# Side-chain swaps in a nanobody against a YCII-related protein

The target is a YCII-related domain-containing protein from Actinomycetota.

Target sequence: MKYVILIHSNPQPWGHPTTDYIPEQQALPKADSDRMTAEFEQILTEMSENGELEGGQALGDPTSARLYRWAGGKPIATDGPYAEAKEHLAGFFLINVASQERAEEIVAKFSGPGETVELRPIWEG

Starting nanobody, numbered sequentially along the chain: QLQLVESGGGLVQAGGSMRLSCAASRNELFSYMGWHRQAPGKQRELVAKIGIRYRTYADSVKGRFTISRDNTKNTVYLQMNSLKVEDTAVYYCAAVVVLTNTDYWGQGTQVTVSS

This is the structural model for those sequences.
């Protein structure tokens, strides 16, 4: 079963890893931050061993994006970000897992305070 | 195969700054890239790593060293400020490729901090 994991974030300033630039993450007690880091590293290793991670990329500052909208019979380009929103797409991961339960377990460990992590099934036609 | 090529290093006075670079020979998804160091007579230790979601620093370098990554050039940098004599070591670049779970290491670069 294939999914995309979408990281919606508002790091200030824009930077990666986004968790270094998010006040809610910066405010975590050291013990909680260390535990979250260890859990993420563990599940990432498991995903690699199981062939569950197929790819992913971090995205640049939304203000560097260009948007193309169809108007007057042609595409019209403007500068980003795509929408006036609190969070913007910061990165994505492509996963292939045996069950939805496994996908949800992974997403929970990719998530943290101050970001929205979206799990979306890939259209497989 | 994937190669890690280190640059930087050398002699610097205490209180000074130095920047190390590590370039990967191809673009890969890394679970992390980072730096380890080994002082004479000591075990190799993690200095800093930059992963997919988290950066990690050894307590001894927090606030003085900064790790960063330029994904367009597959390059990781270690900015070392306020250097101390105890920072003297051979610094090794390391990376782990996510898809193969394979470790890669550079050959090391000497950093010597004089008083």
């Amino acid at each position: 079963m294939k999914y995309v994991i979408l990281i919606h974030s508002n790091p200030q300033p824009w930077g990666h890893p986004t968790t270094d630039y998010i006040p809610e993450q910066q405010a975590l007690p050291k013990a909680d931050s260390d535990r979250m880091t260890a859990e993420f590293e563990q599940i990432l290793t498991e995903m690699s061993e199981n062939g569950e991670l197929e790819g992913g990329q971090a995205l640049g500052d939304p203000t560097s994006a260009r948007l193309y909208r169809w108007a007057g019979g042609k595409p019209i380009a403007t500068d980003g970000p795509y929408a006036e929103a609190k969070e913007h797409l910061a990165g994505f991961f492509l996963i292939n897992v045996a069950s939805q339960e496994r996908a949800e377990e992974i997403v929970a460990k990719f998530s943290g305070p101050g970001e929205t992590v979206e799990l979306r099934p890939i259209w497989e036609g | 195969q994937l190669q890690l090529v280190e640059s930087g290093g050398g002699l610097v006075q205490a209180g000074g700054s130095m920047r190390l670079s590590c370039a990967a020979s191809r673009n890969e998804l890394f679970s992390y890239m980072g730096w380890h160091r080994q002082a004479p007579g000591k075990q190799r230790e993690l200095v800093a790593k930059i992963g997919i979601r988290y950066r990690t620093y050894a307590d001894s370098v927090k606030g003085r060293f900064t790790i960063s990554r330029d994904n367009t050039k597959n390059t990781v940098y270690l900015q070392m400020n306020s250097l101390k004599v105890e920072d003297t070591a051979v610094y090794y670049c390391a990376a782990v490729v996510v898809l193969t779970n394979t470790d890669y290491w550079g050959q090391g670069t000497q950093v010597t901090v004089s008083s």

All structures and binding changes here are computational predictions, not measurements.

Round 1. Tyr54→Val, in the nanobody's CDR2, is predicted to be deleterious. The tyrosine lies against the target's helical residues Thr19, Thr37 and Phe40, whereas valine reaches only Thr37, and binder Ile52 also loses target Leu44. Valine is probably too short to span this surface, so tyrosine stays.

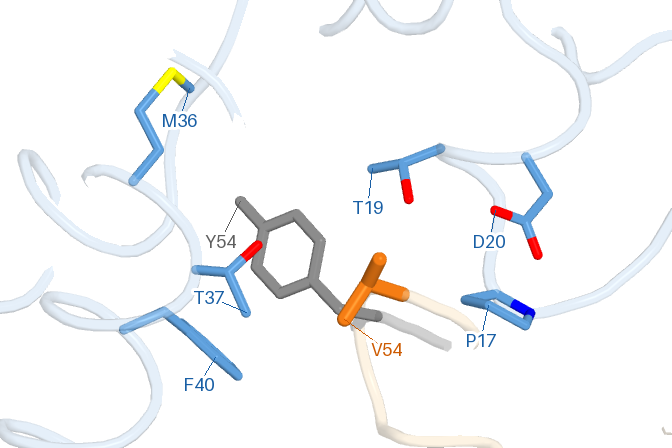
Tyr54→Val near target Thr19, Thr37 and Phe40, with the old side chain gray, the new one orange and target residues blue. Throughout, dashed lines are the polar contacts of just the one model drawn; the text goes by what most predictions agree on, which may be fewer bonds.

Round 2. With Ser31→Gln in CDR1, computed binding goes up. Serine only grazes target Leu44, while glutamine rests against it and hydrogen-bonds to target Ser48. The extra length seems to bring a polar tip within reach of this helix. This variant becomes the best design so far.

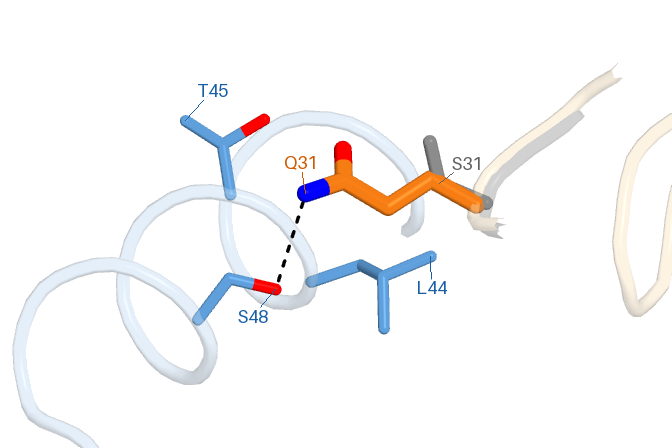
Ser31→Gln beside target Leu44, Thr45 and Ser48.

Round 3. Gln31→Gly/Ile52→Met brings a large predicted loss. Beforehand, Gln31 engages target Leu44 and Ser48, and Ile52 in CDR2 sits on the target's hydrophobic Phe40, Leu44 and Phe93. The variant cannot be placed reliably on the target, so its contacts are unknown, and this round alone cannot separate the swaps.

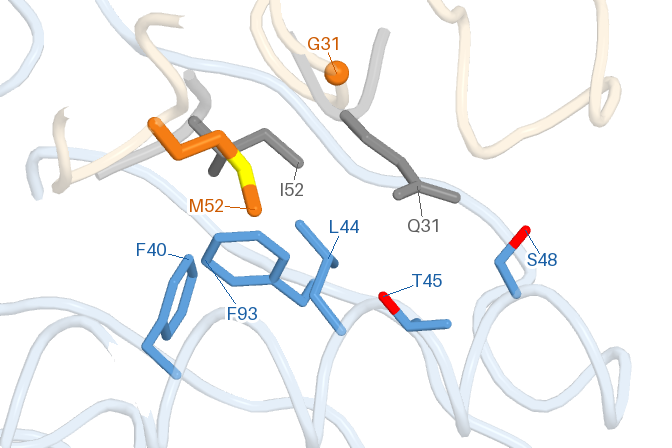
Gln31→Gly/Ile52→Met with target Phe40, Leu44, Ser48 and Phe93.

Round 4. Predicted affinity is much lower for Gly51→Arg/Arg55→Ser, both in CDR2. Gly51 brushes target Pro17, while Arg55 leans on that proline, forms a salt bridge with target Asp20 and hydrogen-bonds to Tyr21. No dependable binding geometry emerges for the variant. Crowding at position 51, the removal of Arg55's contacts or both could be responsible.

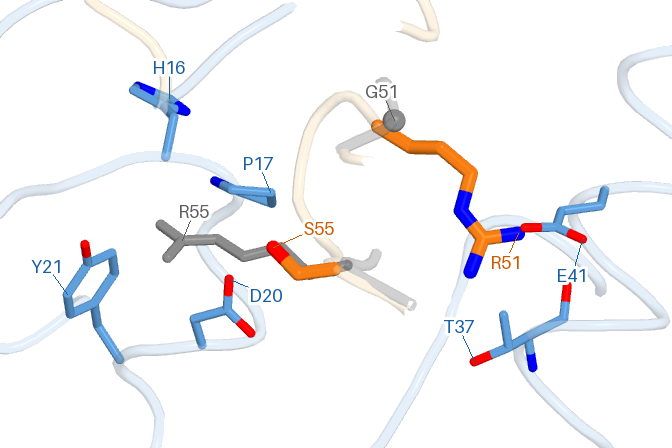
Gly51→Arg/Arg55→Ser laid onto the earlier pose, near target Pro17, Asp20 and Tyr21.

Round 5. Lys49→Asn in CDR2 has a strongly negative predicted effect. Lysine forms a salt bridge with target Glu41, but the shorter, uncharged asparagine holds no lasting contact. Binder Tyr32 now touches Glu41, which apparently cannot replace the charge pairing.

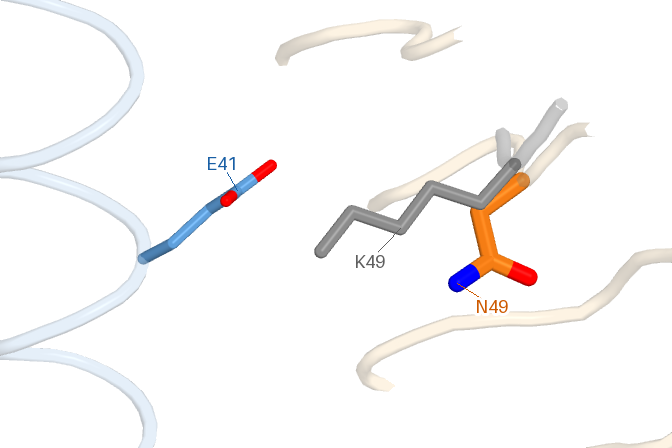
Lys49→Asn opposite target Glu41.

Round 6. Gln31→Gly alone is predicted to be neutral. Glycine gives up the hydrogen bond to target Ser48 and only skims Leu44. New contacts may compensate: binder Tyr54, Val98 and Leu99 meet target Met36, Leu44 and Leu53, respectively. Gln31 stays, and the loss in round 3 now points to Met52, alone or combined with the glycine.

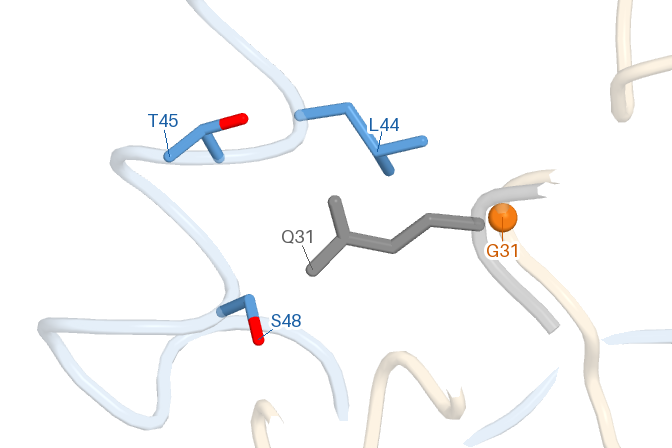
Gln31→Gly beside target Leu44, Thr45 and Ser48.

Round 7. Computed binding goes down with Val98→Thr in CDR3. The two residues have similar shapes, and both touch target Leu53 and hydrogen-bond to target Ser48 through their backbone. Binder Leu99 gains contact with Leu53, but Gln31 loses its bond to Ser48. The added hydroxyl may be poorly suited to this partly hydrophobic spot.

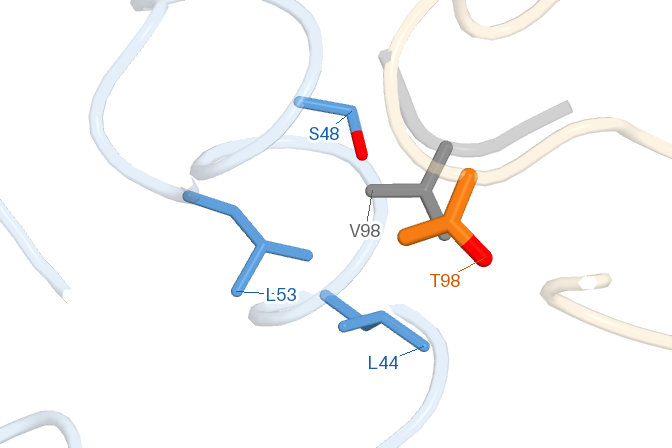
Val98→Thr among target Leu44, Ser48 and Leu53.

Round 8. Gln31→Ser/Tyr54→Ser gives a predicted loss. Ser31 lacks the hydrogen bond to target Ser48, and Ser54 trades the ring's packing for glancing contacts with target Pro17, Thr37 and Glu41. The first swap undoes round 2 and the second shrinks the side chain as round 1 does, so both plausibly contribute.

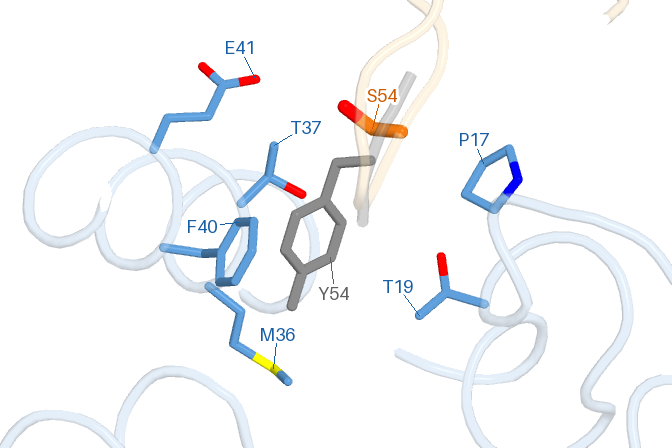
Tyr54→Ser near target Pro17, Thr37, Phe40 and Glu41.

Round 9. Tyr54→Phe/Val98→Ile is predicted to be strongly deleterious. Without the hydroxyl, Phe54 keeps target Thr37 and Phe40 but loses Thr19. The larger Ile98 adds target Leu44, while binder Ile52 loses both Phe40 and Leu44, and Gln31 no longer bonds to target Ser48. These conservative swaps seem to unsettle their neighbors, though neither can be singled out.

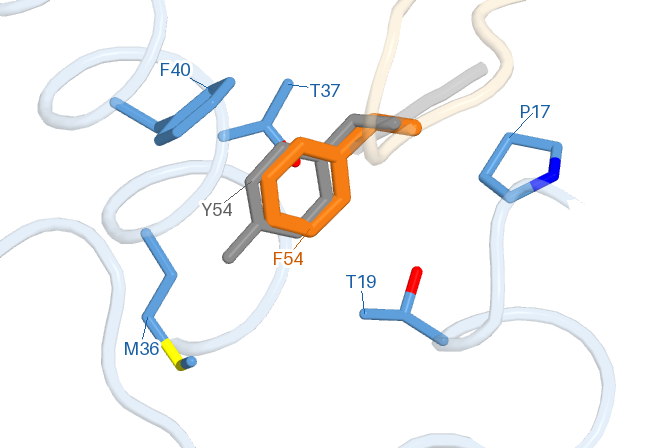
Tyr54→Phe with target Thr19, Thr37 and Phe40.

Round 10. Ile52→Leu yields a predicted gain. Leucine touches the same target residues, Phe40, Leu44 and Phe93, and neighboring binder Arg53 now reaches Phe93 too. Moving the side-chain branch one carbon outward may improve the fit to this hydrophobic patch. The best design so far now carries Gln31 and Leu52.

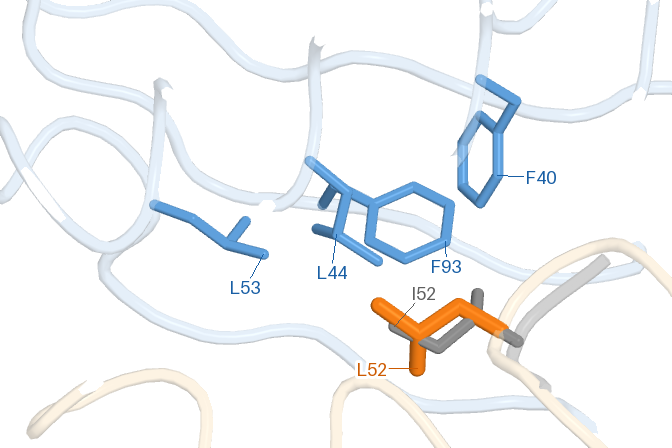
Ile52→Leu against target Phe40, Leu44 and Phe93.

Round 11. With Gln31→Leu/Val98→Leu, computed binding drops sharply. The leucines keep contact with target Leu44 and Leu53, respectively, but both hydrogen bonds to target Ser48 disappear, one from the side chain at 31 and one from the backbone at 98. Their loss may matter, although each swap's share is unresolved.

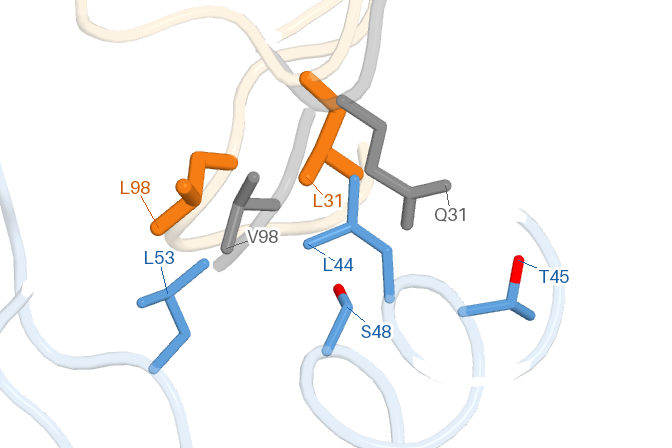
Gln31→Leu/Val98→Leu around target Leu44, Ser48 and Leu53.

Round 12. Arg53→Met in CDR2 causes a large predicted loss. Arginine lies against target Ile7, Phe40 and Phe93, hydrogen-bonds to Thr18 and the Phe110 backbone, and forms a salt bridge with Glu115. Methionine retains only the position's backbone hydrogen bond to target Thr19. The site appears to need both arginine's long stem and its charged, hydrogen-donating head.

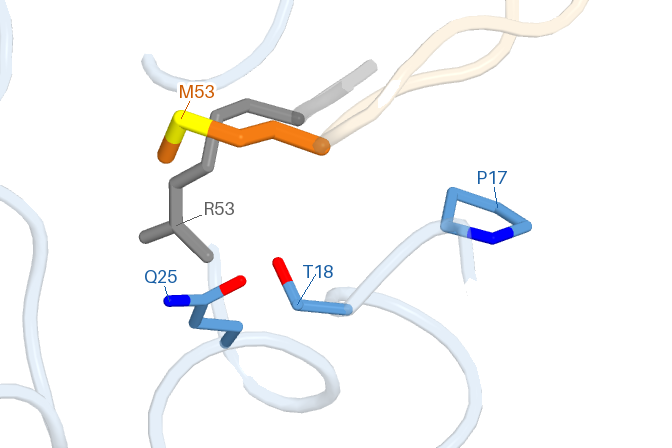
Arg53→Met, with the old binder laid onto the new pose, near target Pro17, Thr18 and Gln25.

Round 13. Predicted affinity is lower after Leu29→Val in CDR1. Leucine reaches target Leu53 and the strand residue Gly55, while valine makes no persistent contact. Being one carbon shorter probably leaves it out of range.

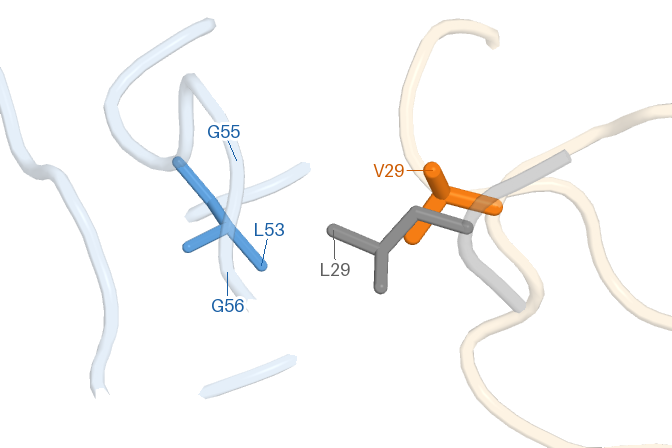
Leu29→Val near target Leu53, Gly55 and Gly56.

Round 14. For Leu29→Ser, the predicted effect is strongly negative. Serine finds a hydrogen bond to target Gln57 but abandons the packing against Leu53 and Gly55. Together with round 13, this suggests that nonpolar reach is worth more here than a new polar contact.

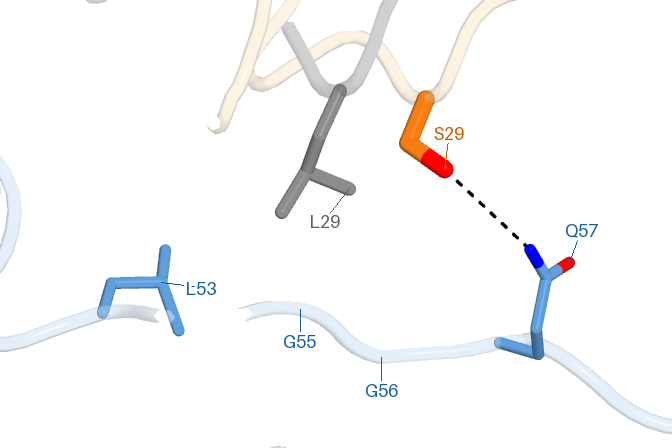
Leu29→Ser near target Leu53, Gly55 and Gln57.

Round 15. Val98→Ala leaves computed binding essentially unchanged. Alanine loses target Leu53 but preserves the backbone hydrogen bond to Ser48. Binder Leu99 picks up Leu53, and binder Leu29 and Asn101 gain target Gly56 and Glu49, perhaps offsetting the smaller side chain. The best design so far keeps valine.

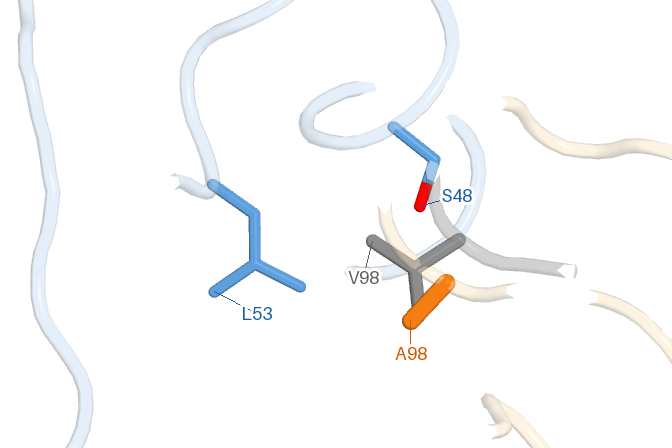
Val98→Ala beside target Ser48 and Leu53.

Round 16. Gln31→Leu alone is predicted to be highly deleterious. Leucine touches target Leu44 and Ser48, but its side chain cannot hydrogen-bond. New bonds from binder Thr56 to target Glu41 and binder Asn101 to Ser48 do not rescue it. Since glycine is tolerated in round 6, the problem may be bulk without a matching hydrogen bond. This swap could by itself account for round 11.

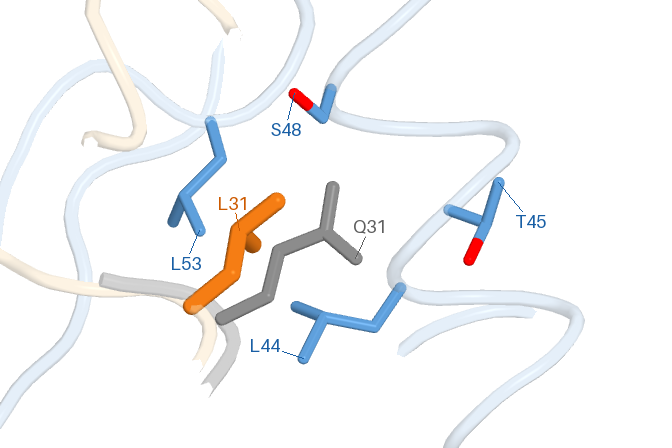
Gln31→Leu with target Leu44, Thr45, Ser48 and Leu53.

Round 17. Gln31→Asn makes predicted affinity much lower. Asparagine still touches target Leu44 but makes no bond to Ser48. With one methylene fewer, its amide probably sits in the interface without reaching a partner.

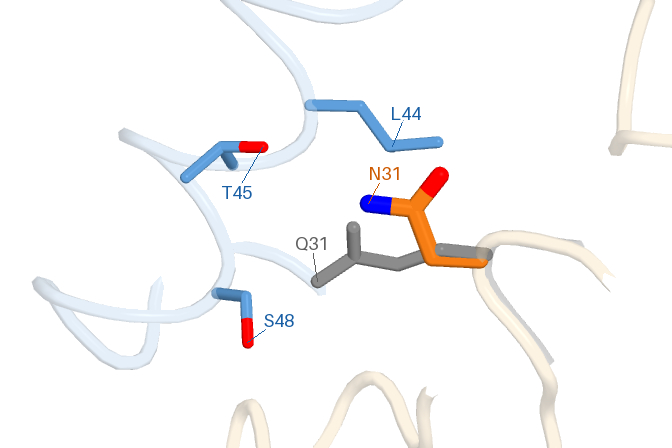
Gln31→Asn beside target Leu44, Thr45 and Ser48.

Round 18. Tyr54→Gly/Thr102→Pro has a negative predicted effect. Gly54 only skims target Pro17, Thr19 and Thr37, while position 102 in CDR3 has no stable target contact before or after. The nanobody shifts, moving its Leu29 onto target Gly56, Gln57 and Ala58 and breaking Gln31's bond to target Ser48. Losing the ring is a plausible cause, but proline could also reshape CDR3.

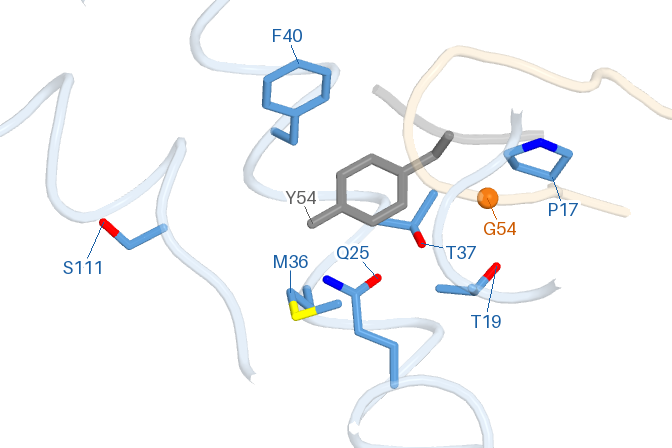
Tyr54→Gly near target Pro17, Thr19, Thr37 and Phe40.

Round 19. Arg55→Thr/Val98→Ala is predicted to be beneficial. Thr55 makes a hydrogen bond to target Asp20 in place of arginine's salt bridge, and gives up target His16, Pro17 and Tyr21. Ala98 keeps the backbone bond to target Ser48, and binder Tyr54 gains target Met36. Alanine alone is neutral in round 15, so the gain probably comes from Thr55 or the pairing, though the contacts do not readily explain it. Both swaps are kept.

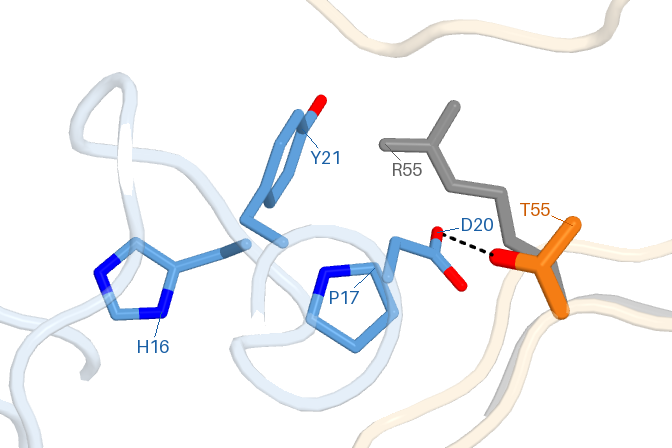
Arg55→Thr with target His16, Pro17, Asp20 and Tyr21.

The best design overall carries Ser31→Gln/Ile52→Leu/Arg55→Thr/Val98→Ala. Its interface is modelled with confidence, and its predicted affinity is much higher than that of the starting nanobody.

Final sequence: QLQLVESGGGLVQAGGSMRLSCAASRNELFQYMGWHRQAPGKQRELVAKIGLRYTTYADSVKGRFTISRDNTKNTVYLQMNSLKVEDTAVYYCAAVVALTNTDYWGQGTQVTVSS

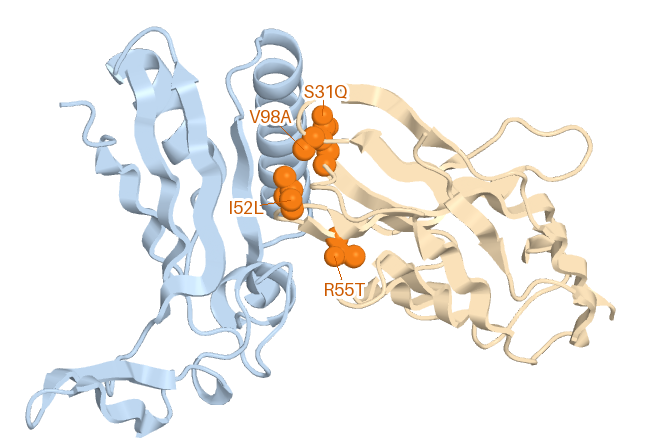
The final complex, with the target pale blue, the binder pale orange and side chains that differ from the start as orange spheres.

Against this target, the predictions favor an interface centered on the binder's CDR2. Lys49 and Arg53 supply long, positive side chains for target Glu41 and Glu115. Leucine is the best residue tried at 52 for the target's hydrophobic Phe40, Leu44 and Phe93, and Tyr54 spreads a large ring across the neighboring helices. Position 55 needs no charge: threonine bonded to target Asp20 serves well, at least alongside Ala98.

In the other loops, the predictions favor leucine's nonpolar reach at 29, glutamine at 31 to bond with target Ser48, and a small nonpolar residue at 98 whose backbone bonds to the same serine. They disfavor removing the charge at 49 or 53, shrinking 29 or 54, placing leucine or asparagine at 31, and putting threonine at 98. Methionine at 52, arginine at 51 and larger residues at 98 also merit caution, though each appears only in a paired swap.